Designing a minibinder against a cobra phospholipase A2

The target is basic phospholipase A2 1 from Naja melanoleuca.

Target sequence: NLYQFKNMIHCTVPNRPWWHFANYGCYCGRGGKGTPVDDLDRCCQIHDKCYDEAEKISGCWPYIKTYTYESCQGTLTCKDGGKCAASVCDCDRVAANCFARATYNDKNYNIDFNARCQ

Starting binder sequence: SEESREELAFNFDVIRAMVAAGEIDPDRLQEAFRQLHDDFVDPDDDEFREAFARIMRRAREMSPEELIDEAEALFIDHGLAPTPEERRELARRQ

Structure prediction before any mutation:
């Protein structure tokens, strides 16, 4: 669920508040179209697509589905055997690690979505 | 646990945001609450199950906002989610 994703982000990017990733570029947060503005936005695009695939599983709601994982004691590790929980956890784990490797460009926070995400 | 209570509160905030955005229909809203029941409530808690079933039977008679409020109140009354006072206290620690 998104609480767990927030904690994964805190684990991999401890020096930046999680809400900085909730309104960034064209894909981080509620966005979902246009050309990604940078590598961080590409992380979010991949994550959005990963959630779209998970939603095809019957009863699979990535925002609310609670999964089982180990956090911050060296590595993010997903523990579930069920398809939905395992898929959503993997989406979040990959994105949290992707965020850690990407440069955060302050200019891309809270962009004009309608003008720039065509 | 304290973390579980914070997580449940966060899930209610997410559901409220989805309703406010028009991104959740009534059937999906009820399924979201069933998922929270499955994930956060002891399967042997028959009292909670009965109270939850009573709310869900009336779900189509409520607005989405009323249903969210009734469902969260049930979780609060059973000690599974923070009270409004406890939420204010958590916010001060941020």
């Amino acid at each position: 669920n998104l609480y767990q994703f927030k904690n994964m982000i805190h684990c991999t990017v401890p020096n930046r508040p999680w809400w900085h990733f909730a309104n960034y570029g064209c894909y981080c947060g509620r966005g979902g179209k246009g050309t990604p503005v940078d590598d961080l936005d590409r992380c979010c695009q991949i994550h959005d697509k990963c959630y779209d695939e998970a939603e095809k599983i019957s009863g699979c709601w990535p925002y609310i589905k609670t999964y089982t994982y180990e956090s911050c004691q060296g590595t993010l590790t997903c523990k579930d055997g069920g398809k939905c929980a395992a898929s959503v956890c993997d989406c979040d784990r990959v994105a949290a690690n992707c965020f850690a490797r990407a440069t955060y460009n302050d200019k891309n926070y809270n962009i004009d979505f309608n003008a720039r995400c065509q | 646990s304290e973390e579980s209570r914070e997580e449940l509160a966060f899930n209610f905030d997410v559901i409220r945001a989805m309703v406010a955005a028009g991104e959740i229909d009534p059937d999906r809203l009820q399924e979201a609450f069933r998922q929270l029941h499955d994930d956060f409530v002891d399967p042997d808690d028959d009292e909670f199950r009965e109270a939850f079933a009573r709310i869900m039977r009336r779900a189509r008679e409520m607005s989405p906002e009323e249903l969210i409020d009734e469902a969260e109140a049930l979780f609060i009354d059973h000690g599974l989610a923070p009270t409004p006072e406890e939420r204010r206290e958590l916010a001060r620690r941020q």

All structures and effects described here are computed predictions, not experimental measurements.

1. The binder's Glu7 hydrogen-bonds to target Asn1 and rests against Tyr3, while its Arg28 lies against target Trp61. Is binding stronger or weaker with E7V and R28L? Prediction: Much weaker. No reliable bound arrangement emerges, so the new contacts are unknown. Both replacements swap a charged side chain for a hydrocarbon, and either could be responsible. The starting design remains the baseline.

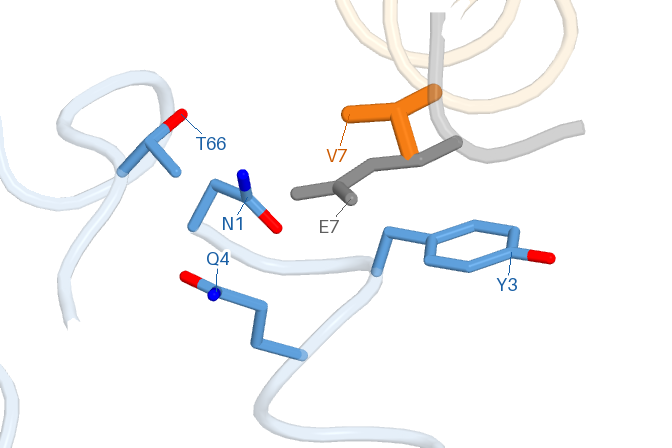
E7V near target Asn1, Tyr3, Gln4 and Thr66, with the old side chain gray, the new one orange and target residues blue. Throughout, dashed lines are the polar contacts of just the one model drawn; only those that persist from model to model count as bonds in the text.

2. In the binder's first helix, Glu7 bonds to target Asn1, and Asn11 only grazes target Asn1, Tyr63 and Ile64. How do E7Q and N11D alter recognition of the target? Prediction: Recognition worsens greatly, and the baseline stands. Gln7 keeps the hydrogen bond. Asp11 settles against target Ile64, while binder Val14 loses that residue and Phe10 loses target Trp18. A negative charge beside hydrophobic Ile64 may be costly, though the two replacements are not tested separately.

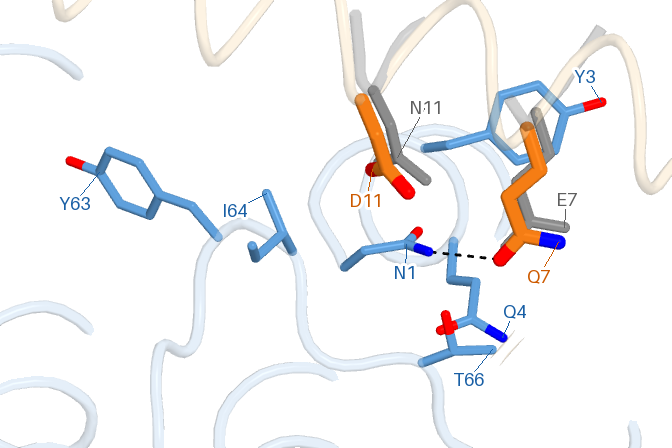
E7Q and N11D with target Asn1, Tyr3, Tyr63 and Ile64.

3. Ala32, in the binder's second helix, touches target Trp61, while the binder's Asp42 and Ala71 make no lasting contact. If the binder carried A32I, D42P and A71I, would binding get stronger? Prediction: No, it would stay about the same. The larger Ile32 reaches both Trp61 and Ile64 on the target, and the other new residues stay off the interface. Binder Asp39 trades a hydrogen bond to target Thr66 for a salt bridge with Lys65, so gains and losses may cancel. The baseline is unchanged.

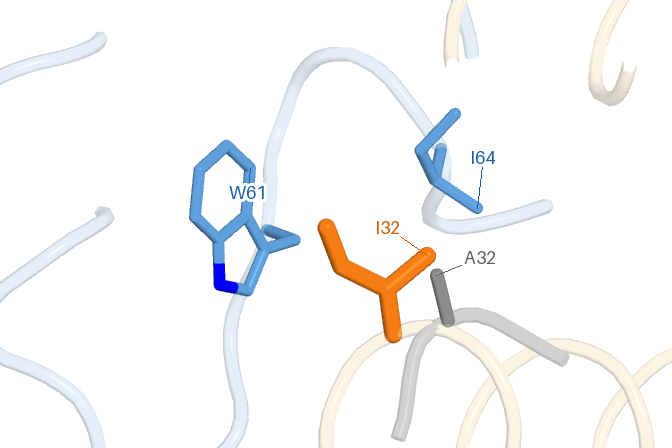
A32I with target Trp61 and Ile64.

4. Binder Phe10 sits among target Leu2, Tyr3, Lys6 and Trp18, Glu7 bonds to target Asn1, and Leu90 has no regular target partner. Which word fits binding with E7Q, F10V and L90A: stronger or weaker? Prediction: Neither; about equal, so the baseline stays. Gln7 preserves the hydrogen bond, but the small Val10 reaches only target Tyr3. A new hydrogen bond from binder Asn11 to the backbone of target Ile64, and a salt bridge from Asp39 to target Lys65, may make up for the missing ring.

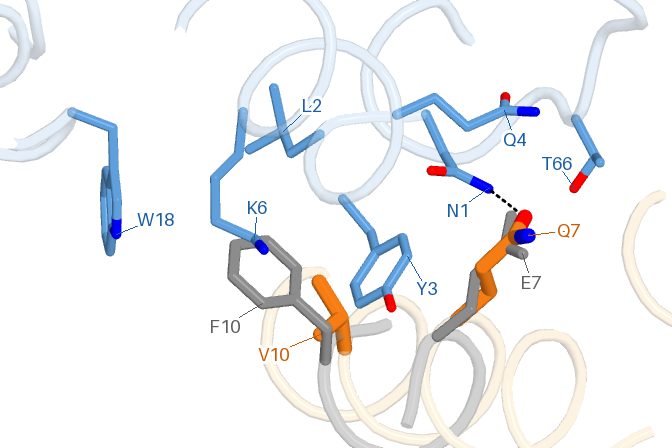
E7Q and F10V with target Asn1, Leu2, Tyr3, Lys6 and Trp18.

5. Binder Glu3 leans on target Tyr3 and Ile15 on target Ile64, while Glu31 has no persistent contact. How do E3I, I15V and E31F change recognition? Prediction: It worsens, and the mutant is dropped. Phe31 meets target Gly59 and Trp61, but Ile3 and Val15 hardly reach the old partners, and binder Val14 loses target Tyr63 and Ile64. Looser packing along the first helix may outweigh the added aromatic contact.

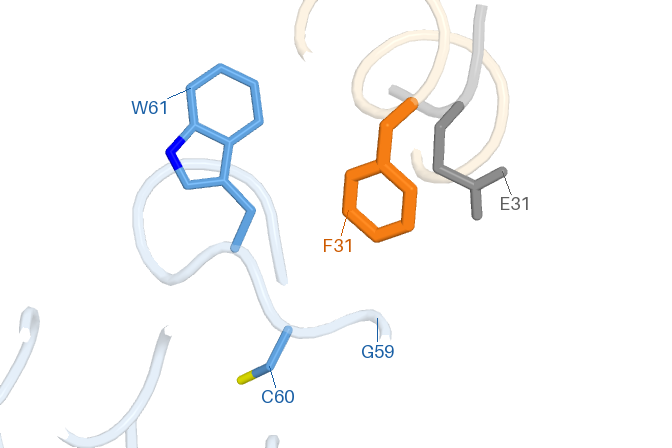
E31F with target Gly59, Cys60 and Trp61.

6. Binder Glu7 meets target Asn1 and Tyr3, Phe10 covers the patch around target Leu2 and Trp18, and the loop residue Pro43 has no lasting contact. Would E7Q, F10Y and P43E strengthen binding? Prediction: No, binding would be much the same. Gln7 still bonds to target Asn1, and Tyr10 holds target Leu2, Tyr3 and Lys6 but not Trp18. Both interface replacements are conservative, which probably explains the small effect. None of the three is kept.

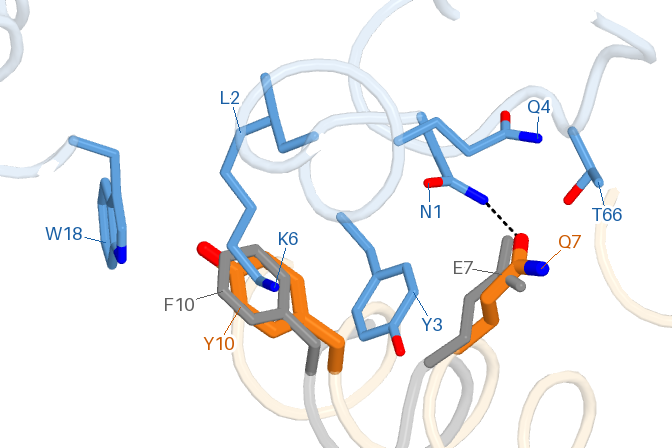
F10Y and E7Q with target Asn1, Leu2, Tyr3, Lys6 and Trp18.

7. On the binder's second helix, Arg28 and Ala32 touch target Trp61, and Phe40 just brushes target Thr66. Does the R28K, A32I, F40H mutant bind more strongly or more weakly? Prediction: More strongly, and it becomes the baseline. Lys28 stays on target Trp61, Ile32 spans target Trp61 and Ile64, and His40 hydrogen-bonds to target Thr66. Binder Asp39 gives up its own bond to Thr66 and pairs with target Lys65. Histidine offers the threonine a polar partner that phenylalanine cannot, a plausible source of the gain, although no replacement is isolated.

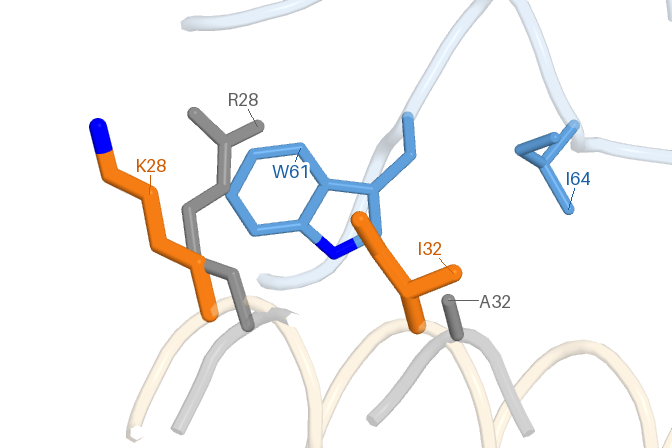
A32I and R28K with target Trp61 and Ile64.

8. Binder Phe10 still contacts target Leu2, Tyr3, Lys6 and Trp18, and Lys28 lies on target Trp61. What do F10V and K28R do to recognition? Prediction: It is essentially unchanged, and the baseline holds. Arg28 keeps the tryptophan contact, suggesting that either long, positive side chain serves. Val10 retains only target Tyr3, a loss perhaps offset as binder Asn11 reaches target Ile64 and Met18 reaches target Trp61.

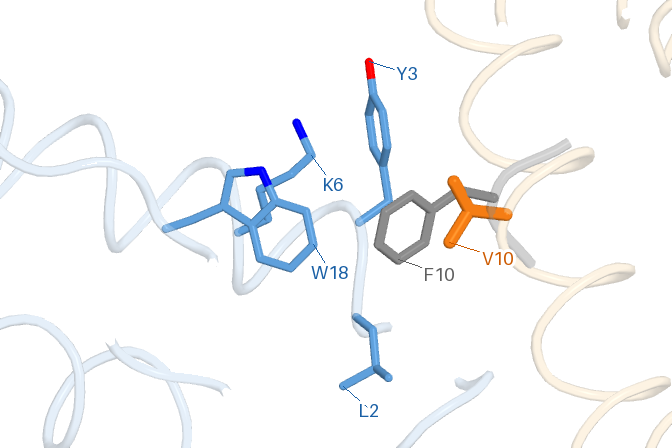
F10V with target Leu2, Tyr3, Lys6 and Trp18.

9. Binder Lys28 rests against target Trp61. If the binder carried K28Y alone, would binding get stronger? Prediction: No, it would weaken instead, so Lys28 stays. Tyr28 still touches the tryptophan, but binder Val14 loses target Ile64. A flexible, positively charged chain may suit the electron-rich indole ring better than a rigid, neutral ring does.

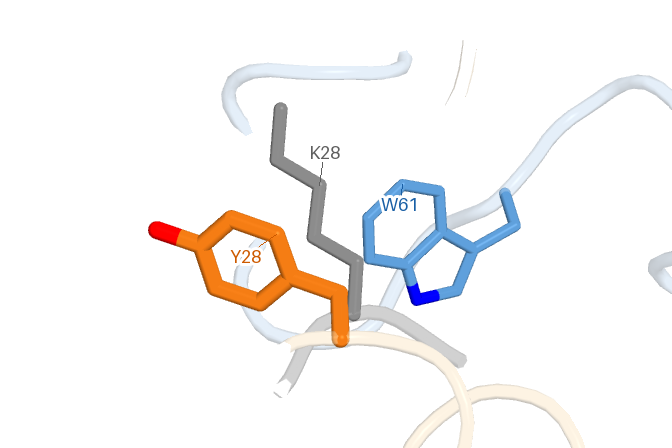
K28Y with target Trp61.

10. In the baseline, binder Glu31 touches target Trp61, while Glu70, in the fourth helix, makes no consistent contact. Is binding stronger or weaker with E31S and E70A? Prediction: Stronger, and both replacements enter the baseline. Ser31 stays against target Trp61 and adds a hydrogen bond to it, whereas Ala70 remains off the interface. A short hydroxyl side chain probably fits here better than a long acidic one, but an indirect contribution from E70A cannot be excluded.

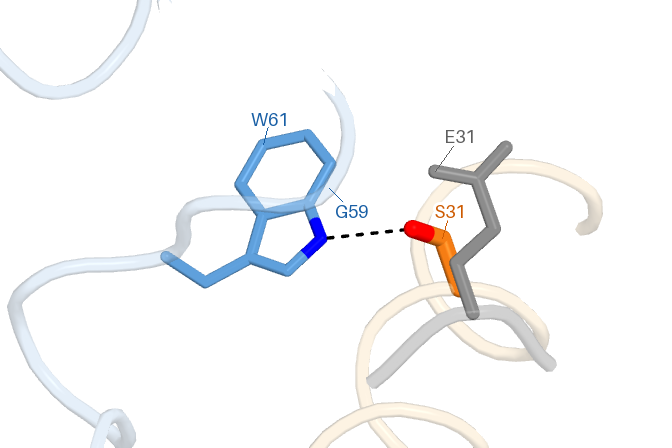
E31S with target Gly59 and Trp61.

11. Binder Glu7 bonds to target Asn1 and touches Tyr3, Asn11 also meets target Asn1, and His37 has no stable target partner. How do E7M, N11L and H37K alter recognition? Prediction: It worsens sharply, and the baseline is retained. The binder cannot be placed on the target with confidence, so no contacts explain the result. Removing two neighbouring polar groups could matter, as could an indirect effect of Lys37.

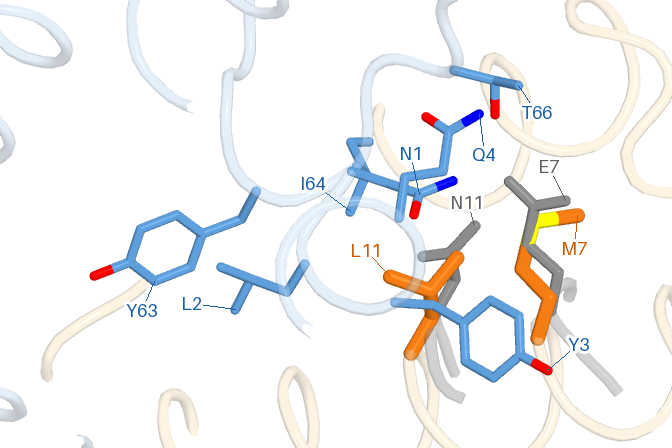
E7M and N11L with target Asn1, Leu2, Tyr3 and Ile64.

12. Leu80 lies in a binder loop with no lasting hold on the target. Would L80Y make binding stronger? Prediction: No, it would stay about level, and Leu80 is kept. Tyr80 does not engage the target either, which likely explains the indifference. Elsewhere, binder Glu23 gains a salt bridge with target Arg30, and Glu3 slips off target Tyr3.

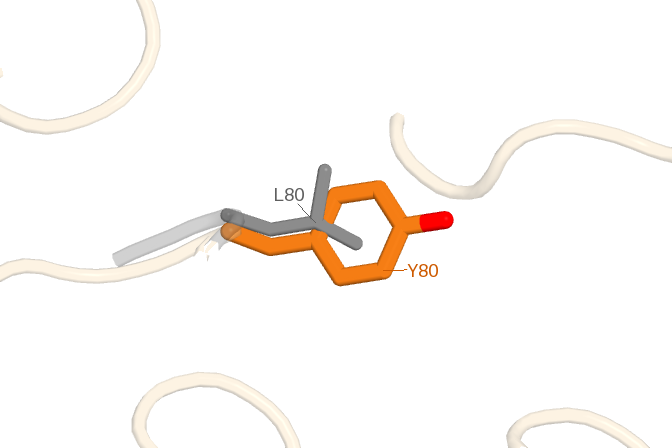
L80Y, with no target residue near enough to draw.

13. Binder Ser31 touches target Trp61 and hydrogen-bonds to it. Which describes binding with S31D: stronger or weaker? Prediction: Weaker, so Ser31 remains. Asp31 loses the bond and scarcely reaches the tryptophan. Binder Gln35 also loses Trp61, including a bond to its backbone, and Asp39 fits less closely against target Lys65. This single replacement supports the idea that the site prefers a small, neutral hydroxyl to a carboxylate.

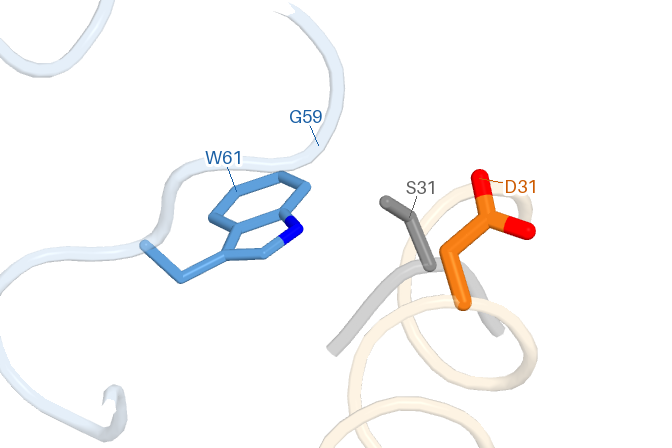
S31D with target Gly59 and Trp61.

14. Binder Asn11 sits against target Asn1. How does N11L by itself affect recognition? Prediction: Recognition improves slightly, and this mutant becomes the baseline. Leu11 touches the same residue, while binder Glu7 lies less snugly against it but keeps its hydrogen bond. The contacts do not explain the gain, though leucine may better suit the hydrophobic surroundings of target Leu2, Tyr63 and Ile64.

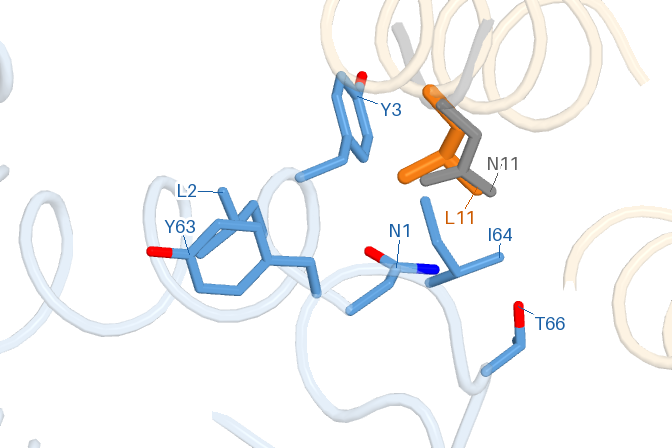
N11L with target Asn1, Leu2, Tyr63 and Ile64.

15. Binder Glu7 bonds to target Asn1 and leans on Tyr3, with Leu11 also against target Asn1. If the binder carried E7M and L11N, would binding get stronger? Prediction: No, it would be about the same, leaving the baseline in place. Met7 lies along target Asn1, Tyr3 and Gln4, and Asn11 touches target Ile64. Methionine's packing may compensate for the lost hydrogen bond, which appears dispensable in this setting.

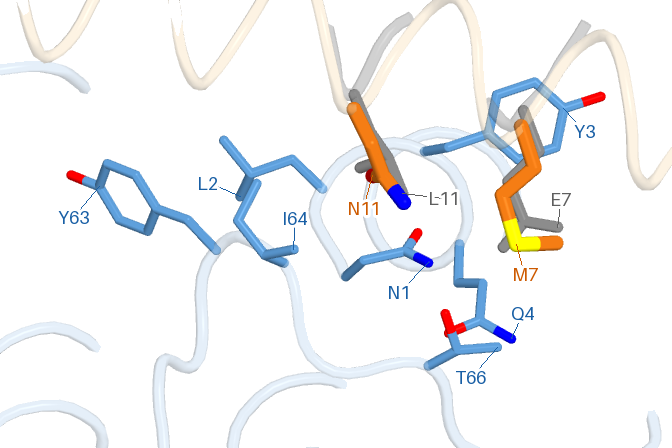
E7M and L11N with target Asn1, Tyr3, Gln4 and Ile64.

16. Ser4, near the start of the binder's first helix, makes no sustained target contact. Is the S4A mutant's binding stronger or weaker? Prediction: Far weaker, so Ser4 stays. Ala4 is also off the interface, yet binder Glu6 loses its hydrogen bond and packing with target Tyr3, and Ser31 loses its bond to target Trp61. Serine may help shape the start of the helix, but direct contacts do not account for so large an effect.

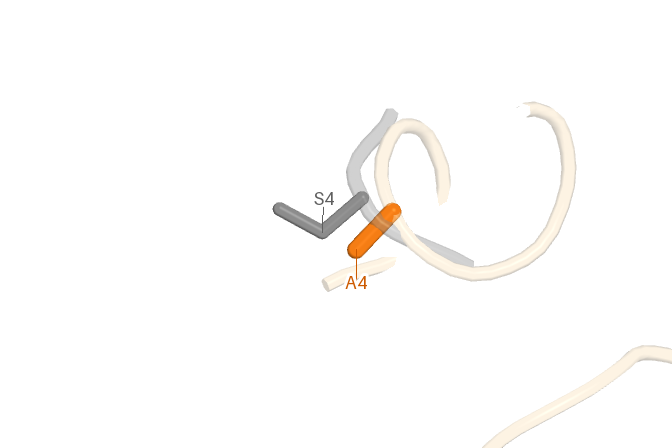
S4A, with no target residue close enough to show.

17. Binder Glu7 engages target Asn1 and Tyr3, while the binder's His37 and Glu65 have no regular target contact. How do E7M, H37R and E65D alter recognition? Prediction: It worsens greatly, and the mutant is discarded. No dependable complex emerges. Like mutant 11, this one combines Met7, Leu11 and a positive side chain at position 37. Since Met7 is tolerated beside Asn11, the trouble may be its pairing with Leu11 or the replacement of His37, and E65D is not ruled out.

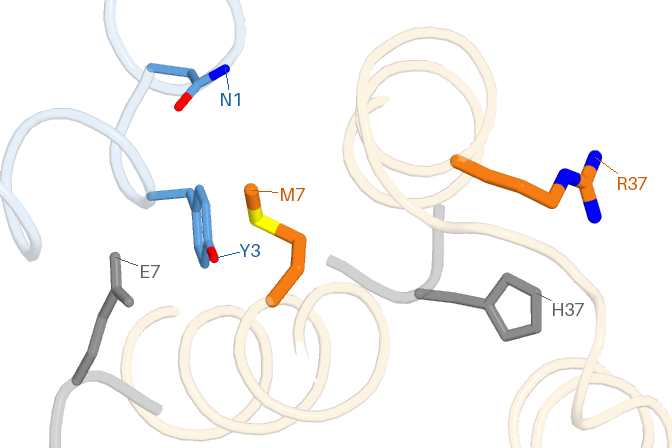
E7M and H37R with target Asn1 and Tyr3, the old binder overlaid on the new pose.

The best design overall is mutant 14, which carries N11L, R28K, E31S, A32I, F40H and E70A. It is predicted to bind far better than the starting design, with a confidently modelled interface.

Final binder sequence: SEESREELAFLFDVIRAMVAAGEIDPDKLQSIFRQLHDDHVDPDDDEFREAFARIMRRAREMSPEELIDAAEALFIDHGLAPTPEERRELARRQ

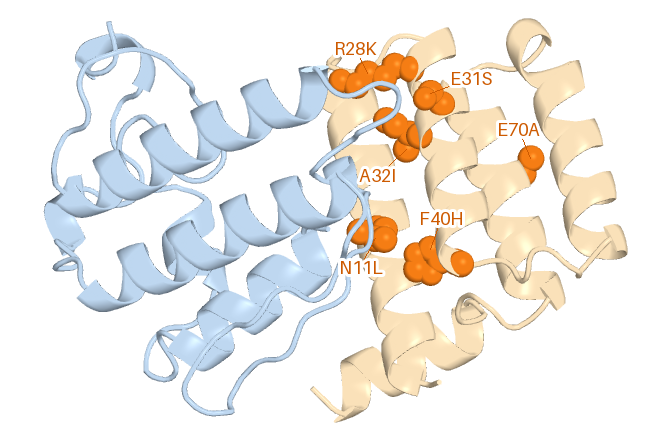
The whole final complex, with the target pale blue, the binder pale orange and side chains that differ from the start as orange spheres.

What does this target want from a binder? The predictions favor two helices, one covering the target's N-terminal residues and both meeting its loop from Trp61 to Thr66. On the first helix, Glu6 and Glu7 hydrogen-bond to target Tyr3 and Asn1 respectively, and Phe10 covers the patch around target Leu2 and Trp18. Hydrophobic Val14, Ile15 and Met18 together meet target Leu2, Tyr63 and Ile64, and leucine has a slight edge over asparagine at binder position 11. Some combinations tolerate glutamine or methionine at position 7, and valine or tyrosine at 10.

On the second helix, the predictions favor surrounding target Trp61 with a long, positive side chain at binder position 28, a small hydroxyl at 31 and a hydrophobic residue at 32. Further along, Leu36 rests on target Ile64, acidic Asp39 pairs with target Lys65, and His40 offers a hydrogen bond to target Thr66.

The predictions argue against tyrosine at binder position 28, aspartate at 31 and alanine at 4, even though position 4 lies off the interface. On the less certain evidence of combined replacements, they also disfavor aspartate at 11, Val7 with Leu28, the set of Ile3, Val15 and Phe31, and Met7 together with Leu11 and lysine or arginine at 37.